A surface that intersperses tyrosine rings with charged side chains and exposed backbone asks a binder to cover nonpolar atoms without depriving polar groups of their partners. The site examined here, on a YdhG-like domain-containing protein from Ornithinimicrobiaceae, posed that problem for an antibody Fv. All structures were predicted, and every binding outcome was computed from those models rather than measured.

Target sequence: MAQGEAVTAYLDSLPPTARERVELIRARVHATAPGLGEKISYGILTFTLDGRTVCYTAGYARHVAVYPLPDVSGDPDLAERMAPYVSGRGTLKFPHGAALPLDLVGDVAAAHLARLRGAGTA

Starting Fv: VH: QVQLVQSGAEVKKPGASVKVSCKASGYTFTDINMHWVRQAPGQGLEWMGYIFQLIERIKYNEKFKGKATMTSDTSASTAYMELSSLRSDDTAVYYCARPTFLYVYLAYWGQGTTVTVSS VL: DIVMTQSPSTLSASVGDRVTITCKASQSIDKELAWYQQKPGKAPKLLISDATKLQSGVPSRFSGSGSGTEFTLTISSLQPDDFATYFCQQYYYDYWTFGQGTKLEIK

Predicted structure:
Amino acid sequence: MAQGEAVTAYLDSLPPTARERVELIRARVHATAPGLGEKISYGILTFTLDGRTVCYTAGYARHVAVYPLPDVSGDPDLAERMAPYVSGRGTLKFPHGAALPLDLVGDVAAAHLARLRGAGTA
Amino acid sequence: QVQLVQSGAEVKKPGASVKVSCKASGYTFTDINMHWVRQAPGQGLEWMGYIFQLIERIKYNEKFKGKATMTSDTSASTAYMELSSLRSDDTAVYYCARPTFLYVYLAYWGQGTTVTVSS
Amino acid sequence: DIVMTQSPSTLSASVGDRVTITCKASQSIDKELAWYQQKPGKAPKLLISDATKLQSGVPSRFSGSGSGTEFTLTISSLQPDDFATYFCQQYYYDYWTFGQGTKLEIK
Repeated sequence: MAQGEAVTAYLDSLPPTARERVELIRARVHATAPGLGEKISYGILTFTLDGRTVCYTAGYARHVAVYPLPDVSGDPDLAERMAPYVSGRGTLKFPHGAALPLDLVGDVAAAHLARLRGAGTA
Repeated sequence: QVQLVQSGAEVKKPGASVKVSCKASGYTFTDINMHWVRQAPGQGLEWMGYIFQLIERIKYNEKFKGKATMTSDTSASTAYMELSSLRSDDTAVYYCARPTFLYVYLAYWGQGTTVTVSS
Repeated sequence: DIVMTQSPSTLSASVGDRVTITCKASQSIDKELAWYQQKPGKAPKLLISDATKLQSGVPSRFSGSGSGTEFTLTISSLQPDDFATYFCQQYYYDYWTFGQGTKLEIK
């Protein structure tokens, strides 16, 4: 099965609200930079750059999530903006009952991308 | 640096159970999943499954469902793999292994834990 | 499940030989394949990722090639330290499948 088919199958498995919100996150992450890919890793939607994991998103019955938290050392503004959504040790959780902060999602994706570009290649 | 240190060798009788530990250091334990891999004497590597605390997901290779149970203790940065109803063909070396955040291939491996099941 | 088949199962060779180990996938895995080296009593060591990417600290005599369903590990000039068992592994999708292994023995 091609990865595009796997992504479609994942989205088709979601409750309607979760699907809608995952699709909004998906669109916003792709708007952050050209050339991002997608795959399913660990059963959830995974954004990639040249085969490297950028971040994950998943839809659930009562929320959508973005994983993991980005490295915010040197960006206390982003850290403060993320704080209301931090769940557990590495999750940004967005309940369906609240507005989805897409500007924050975009900045989180950009932070992950900056780390990848600073880390070099194996 | 990343280290995975496993518990010591175990000798068990058929029907018993065993719990292998894998203590992790040098990274944030919950951000990266942990895999378990089996190698029977003189045999190849078999992927047993993973536990990924970050996304609250555990996946087993079908061959090991009902035989293996993977858990973790995040406060101790330790993953566990328990084998139940041991048989002689469960004799093997059991490895924990993890990917990096960037890549899903298994970059870091524990030293292995030998489990011997004999009557 | 994606089945990974290695050939040969055992390979006898002499120091200085060029050796080639093949891994075939039962369906396309793009380039999502790793090669590992394992010596007796030791954990596997990652050599090559994404079919062709040599890991840091791995000698340049090791190389990987292939995509889709056929993959090759090549050692250009065999050294004494290279006698070991070699495994391929796919990580396409949400599971990790190893080949059965190729034992490289001194001739």

Residues were numbered sequentially along each chain, without an antibody numbering scheme. In the starting model, target Tyr42 lay among heavy-chain Asn33, Tyr50, Phe52, Ile55, Arg57 and Val104 and light-chain Asp94 and Trp96. Heavy-chain Leu102 paired its backbone with that of target Thr53, and light-chain Glu32 formed a salt bridge with target Lys39. Each variant was made from, and compared with, the best design so far, termed the incumbent.

Heavy-chain Phe101Tyr, in CDR-H3, gave a predicted gain and became the incumbent. The phenylalanine had rested against target Thr53 and Pro68, whereas the tyrosine only brushed target Pro68, Arg115, Thr121 and Ala122. Contacts appeared between heavy-chain Leu102 and target Thr53 and between light-chain Asp94 and target Ser41. The hydroxyl may have suited a partly exposed position, with the benefit arising from small adjustments elsewhere.

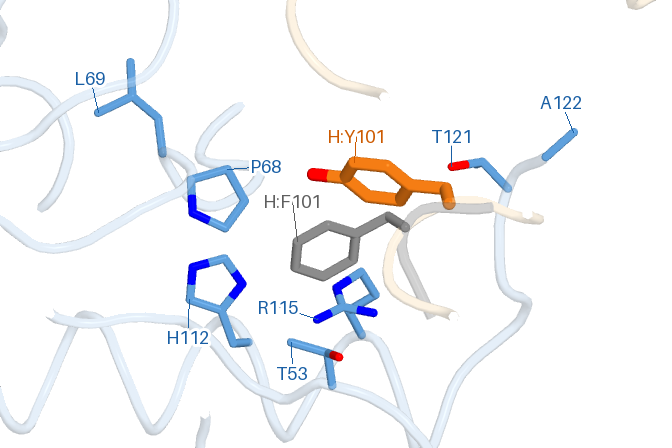
Heavy-chain Phe101Tyr near target Thr53, Pro68 and Arg115, with the old side chain in gray, the new one in orange and target residues in blue. These views use one predicted model apiece and draw its polar contacts as dashes; only those that persist from model to model count as bonds in the text.

The CDR-H2 mutation heavy-chain Ile55Leu ranked worse and was dropped. Both isomers contacted target Tyr42, Ile44 and Tyr67, although light-chain Tyr93 lost its contact with target Met1. The local contacts did not explain the result; the β-branched isoleucine may simply have fitted this hydrophobic patch more closely.

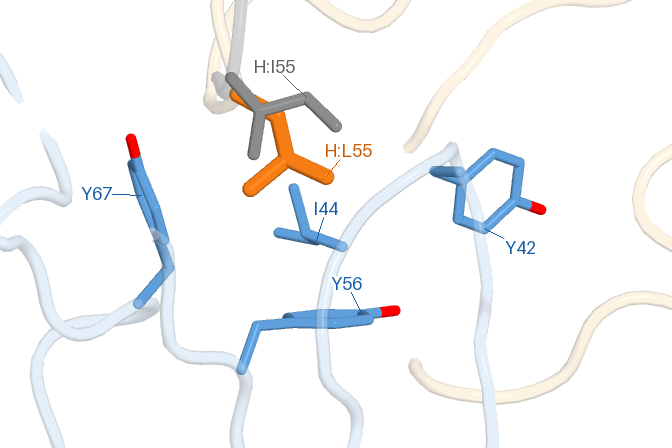
Heavy-chain Ile55Leu with target Tyr42, Ile44, Tyr56 and Tyr67.

With heavy-chain Arg57Val, also in CDR-H2, the modelled interface deteriorated sharply, and the incumbent stood. Arginine had lain against target Tyr42 and hydrogen-bonded to its backbone, while valine scarcely reached it. Heavy-chain Tyr103 gained contact with target Gly51, but heavy-chain Leu102 no longer packed against target Thr53. The likely cost was the loss of a long side chain able to donate a hydrogen bond to the target loop.

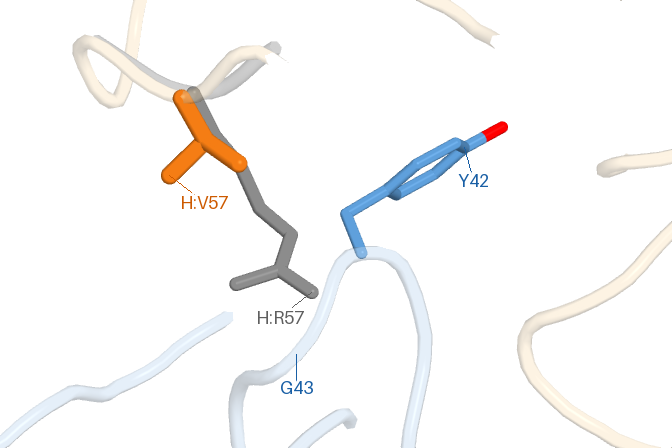
Heavy-chain Arg57Val beside target Tyr42 and Gly43.

Heavy-chain Asn33Pro, in CDR-H1, came out ahead in the prediction and was carried forward. Proline kept the packing against target Tyr42 but gave up the asparagine's hydrogen bond. Heavy-chain His35 now contacted that tyrosine and hydrogen-bonded to it, while light-chain Asp94 lost contact with target Ser41. A compact nonpolar ring at position 33 may have let the tyrosine settle against a better-placed polar partner.

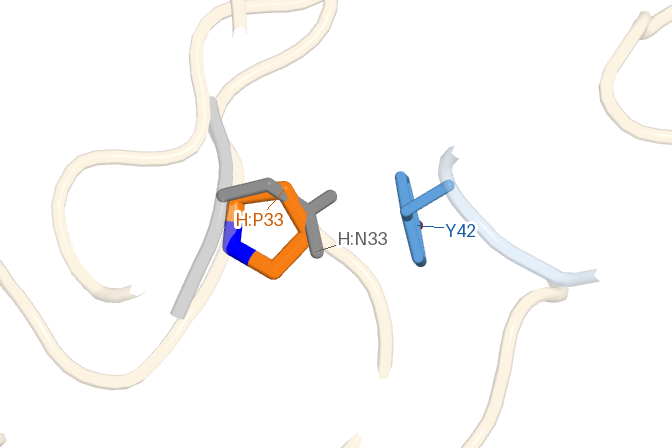
Heavy-chain Asn33Pro beside target Tyr42.

Heavy-chain Val104Tyr, in CDR-H3, ranked about the same as the incumbent and was not adopted. Valine had by now only grazed target Lys39, Ser41 and Tyr42; tyrosine pressed against them and hydrogen-bonded to target Thr53. However, heavy-chain His35 lost its hydrogen bond and packing with target Tyr42, and heavy-chain Leu102 exchanged contact with target Arg115 for Arg52. The new interactions apparently did no more than offset those displaced.

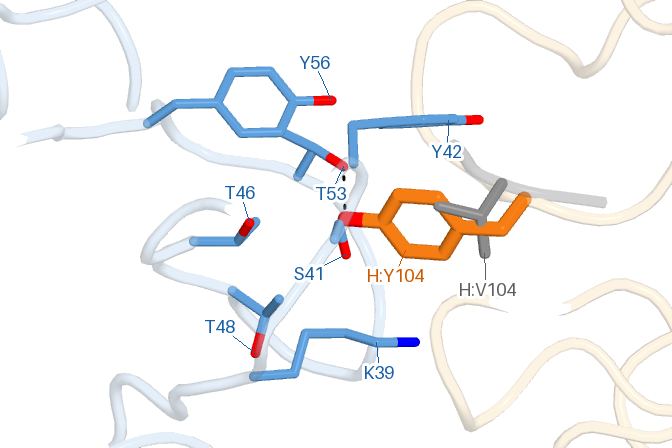
Heavy-chain Val104Tyr among target Lys39, Ser41, Tyr42 and Thr53.

A large predicted loss followed heavy-chain Leu54Phe in CDR-H2, so leucine was retained. Either side chain met target Tyr67, Pro68 and Gly90, leaving the loss unexplained by the contacts alone. One possibility was that a larger, rigid ring conformed poorly to this strand-and-loop surface.

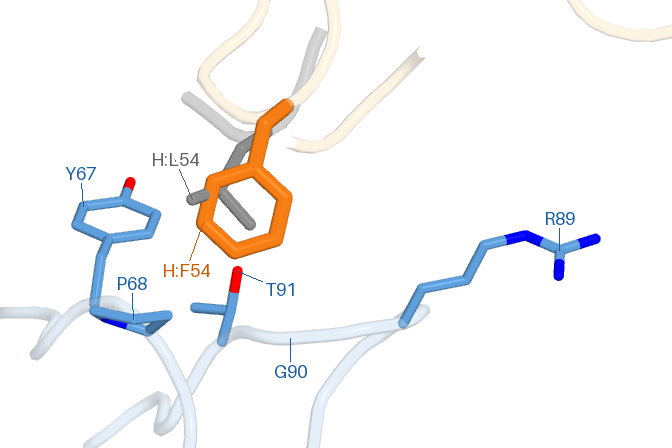
Heavy-chain Leu54Phe with target Tyr67, Pro68 and Gly90.

Heavy-chain Tyr108Phe, at the end of CDR-H3, left the prediction essentially unchanged and was not kept. Tyrosine had made only glancing contact with the target's terminal Ala122, and phenylalanine made no consistent target contact. The hydroxyl therefore seemed to contribute little at this peripheral position.

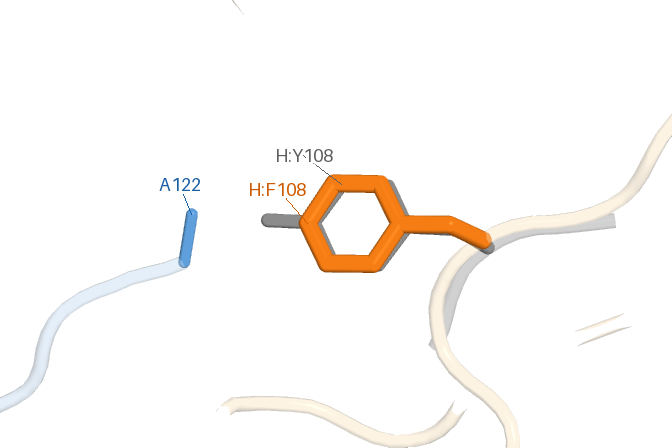
Heavy-chain Tyr108Phe near target Ala122.

The heavy-chain Phe52Asn variant was predicted to bind far worse and was set aside. This CDR-H2 phenylalanine had contacted target Tyr42 and Tyr56, whereas asparagine only skimmed Tyr42. New contacts of heavy-chain Tyr101 with target Pro68 and light-chain Asp94 with target Ser41 did not compensate. A small polar amide was probably unable to replace the aromatic surface spanning the tyrosines.

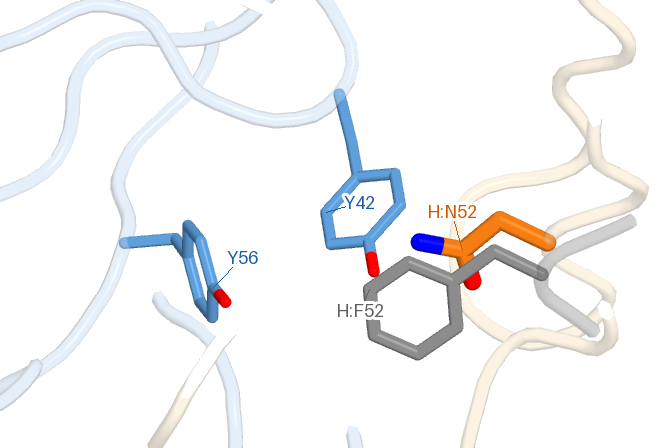
Heavy-chain Phe52Asn with target Tyr42 and Tyr56.

At the same position, heavy-chain Phe52Trp came out behind in the prediction, leaving the incumbent in place. Tryptophan preserved the contacts with target Tyr42 and Tyr56, and light-chain Asp94 again reached target Ser41. Retained aromatic packing may explain why the loss was smaller than with asparagine, while the bulkier indole presumably fitted less well than phenylalanine.

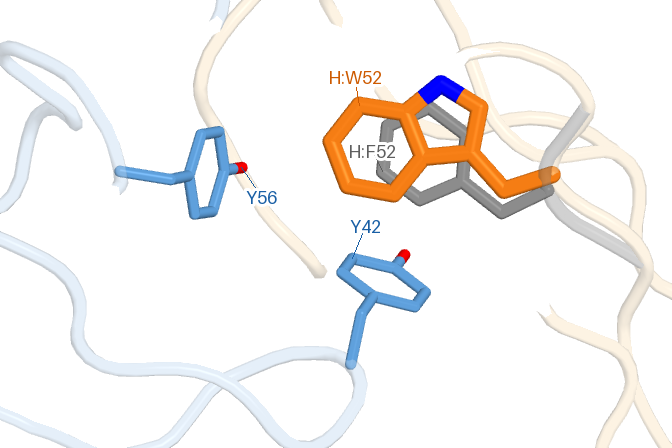
Heavy-chain Phe52Trp with target Tyr42 and Tyr56.

Heavy-chain Arg57Leu ranked far worse and was discarded. In the incumbent, arginine lay along target Tyr42 and Gly43 and hydrogen-bonded to the Tyr42 backbone; leucine kept only marginal contact with Tyr42. As with valine, the result suggested that aliphatic bulk could not substitute for arginine's reach and polar tip.

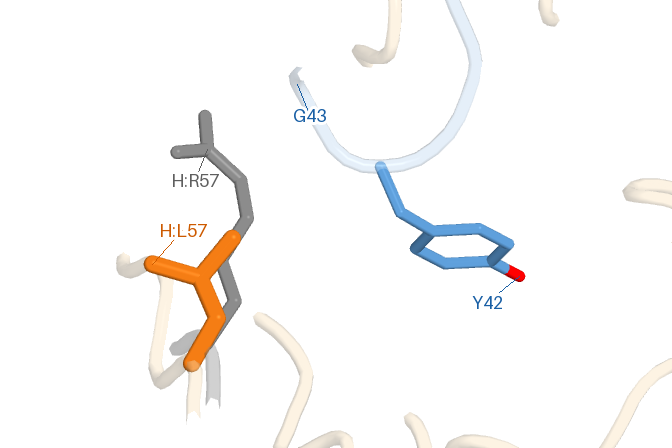
Heavy-chain Arg57Leu beside target Tyr42 and Gly43.

With light-chain Tyr91Ile, in CDR-L3, the modelled interface improved, and the variant became the incumbent. Neither residue did more than graze target Lys39. Elsewhere, light-chain Lys53 gained a salt bridge with target Asp50, and light-chain Asp94 gained contact with target Ser41. The benefit was probably indirect, with the smaller side chain allowing the light-chain loops to sit differently.

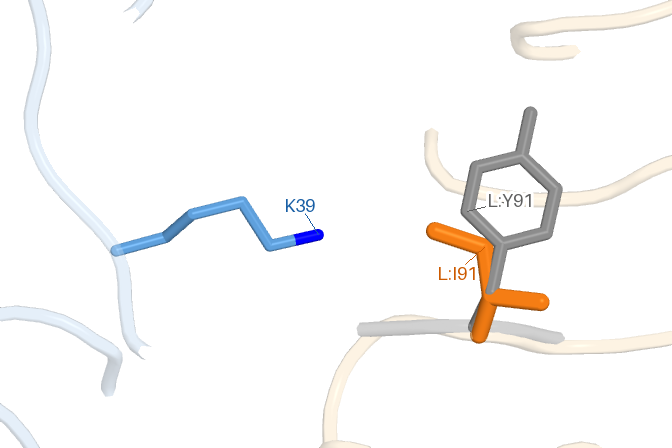
Light-chain Tyr91Ile near target Lys39.

Heavy-chain Leu102Gly, in CDR-H3, produced a predicted loss and was not retained. The hydrogen bond between its backbone and that of target Thr53 survived, but the leucine's packing against target Thr53, Tyr56, Pro68 and Arg115 disappeared. Heavy-chain Tyr103 also lost contact with target Gly51, and the salt bridge from light-chain Lys53 to target Asp50 broke. Backbone pairing thus appeared to need the accompanying nonpolar cover, and glycine may also have loosened the loop.

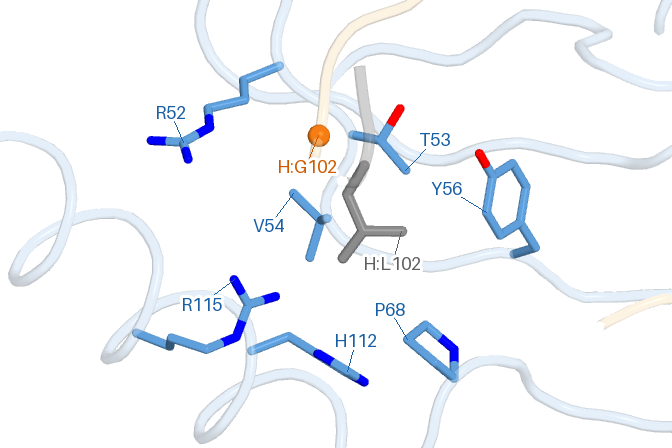
Heavy-chain Leu102Gly among target Thr53, Tyr56, Pro68 and Arg115.

The light-chain Asp94Pro variant, altered in CDR-L3, was predicted to bind much worse and was dropped. Aspartate had contacted target Ser41 and Tyr42 and hydrogen-bonded to the backbone of Tyr42 and Gly43, whereas proline had no persistent target contact. Heavy-chain Arg57 lost contact with target Gly43, and light-chain Tyr92 traded a hydrogen bond with target Gln3 for one with Met1. Proline's side chain cannot accept hydrogen bonds from backbone amides, which probably weakened the modelled hold on this loop.

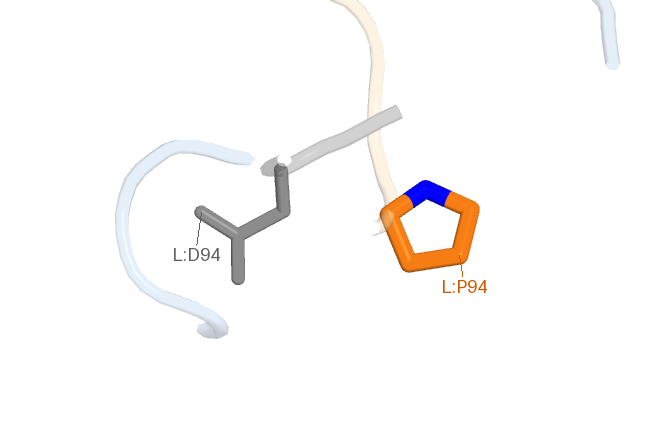
Light-chain Asp94Pro, with the old binder laid onto the new pose and no target residue close enough to be drawn.

Heavy-chain Phe52Leu fell far behind in the prediction, and phenylalanine stayed. Leucine still met target Tyr42 but no longer reached Tyr56. The backbone pairing of heavy-chain Leu102 with target Thr53 was lost, as was the contact of heavy-chain Tyr103 with target Gly51. Light-chain Lys53 lost its hydrogen bond to the target Asp50 backbone and approached the like charge of target Arg52. Together with the asparagine and tryptophan variants, this implied that position 52 needed a suitably sized aromatic ring, beyond hydrophobicity alone.

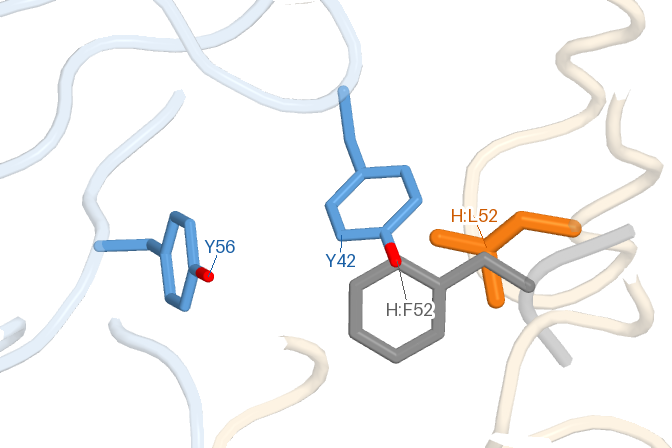
Heavy-chain Phe52Leu with target Tyr42 and Tyr56.

Heavy-chain Asp31Leu, in CDR-H1, ranked better and was carried forward. Aspartate had made no stable target contact, and leucine only lightly touched target Arg89 and Gly90. Light-chain Tyr93 gained contact with target Ala6, while heavy-chain Tyr101 lost contact with target Arg115 and light-chain Tyr92 lost its hydrogen bond to target Gln3. These changes offered no clear explanation, although an uncharged residue may have been easier to accommodate at the rim.

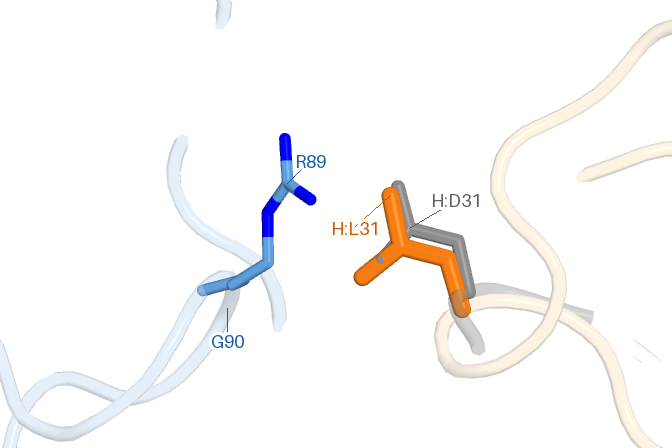
Heavy-chain Asp31Leu near target Arg89 and Gly90.

With heavy-chain Pro33Asp, the modelled interface deteriorated, so proline was kept. Aspartate maintained contact with target Tyr42 and added a hydrogen bond to it, and light-chain Tyr92 regained its bond to target Gln3. However, heavy-chain His35 lost its hydrogen bond and packing with target Tyr42, and heavy-chain Phe52 lost contact with target Tyr56. Like the original asparagine, aspartate may have diverted Tyr42 from a more favorable pairing with the histidine.

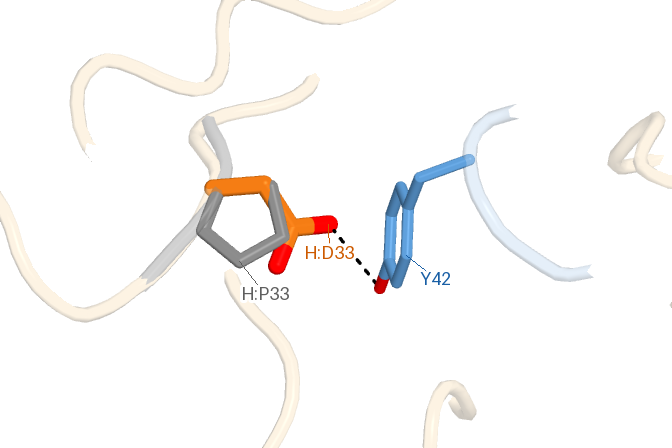
Heavy-chain Pro33Asp beside target Tyr42.

The best design overall combined heavy-chain Asp31Leu, Asn33Pro and Phe101Tyr with light-chain Tyr91Ile. It ranked far better than the starting Fv, and its interface was predicted with confidence.

Final Fv: VH: QVQLVQSGAEVKKPGASVKVSCKASGYTFTLIPMHWVRQAPGQGLEWMGYIFQLIERIKYNEKFKGKATMTSDTSASTAYMELSSLRSDDTAVYYCARPTYLYVYLAYWGQGTTVTVSS VL: DIVMTQSPSTLSASVGDRVTITCKASQSIDKELAWYQQKPGKAPKLLISDATKLQSGVPSRFSGSGSGTEFTLTISSLQPDDFATYFCQQIYYDYWTFGQGTKLEIK

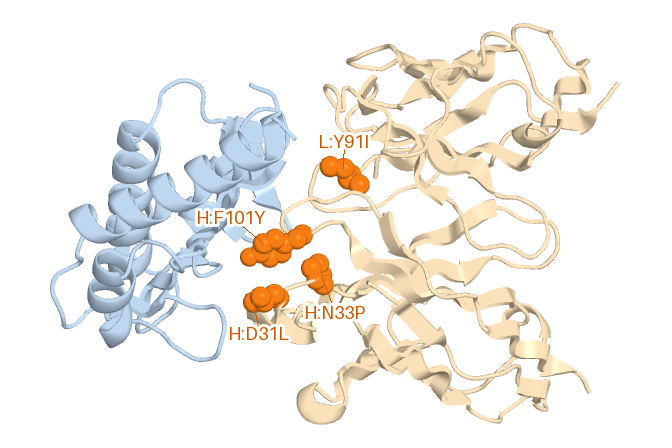
The whole final complex, with the target in pale blue, the binder in pale orange and the side chains that differ from the start as orange spheres.

Taken together, the predictions favored a binder that enclosed target Tyr42 and satisfied the backbone of its loop. The preferred arrangement placed a compact, nonpolar proline at heavy-chain 33 beside the hydrogen-bonding His35, with phenylalanine at heavy-chain 52 spanning target Tyr42 and Tyr56. Heavy-chain Arg57 supplied a long hydrogen-bond donor and light-chain Asp94 a short acceptor. Heavy-chain Leu54 and Ile55 provided aliphatic cover around target Tyr67, and heavy-chain Leu102 combined nonpolar packing with backbone pairing at target Thr53. Heavy-chain Tyr50 and Tyr103 and light-chain Glu32 and Trp96 also lined the interface but were not varied. At the margins, heavy-chain Leu31 and Tyr101 and light-chain Ile91 were favored despite little direct contact.

The predictions disfavored replacing the backbone-binding arginine or aspartate with nonpolar residues, removing the side chain at heavy-chain 102, putting asparagine or aspartate at heavy-chain 33, and altering size or branching at heavy-chain 52, 54 or 55. Added hydrogen bonds brought no predicted benefit where existing interactions around target Tyr42 were lost in exchange.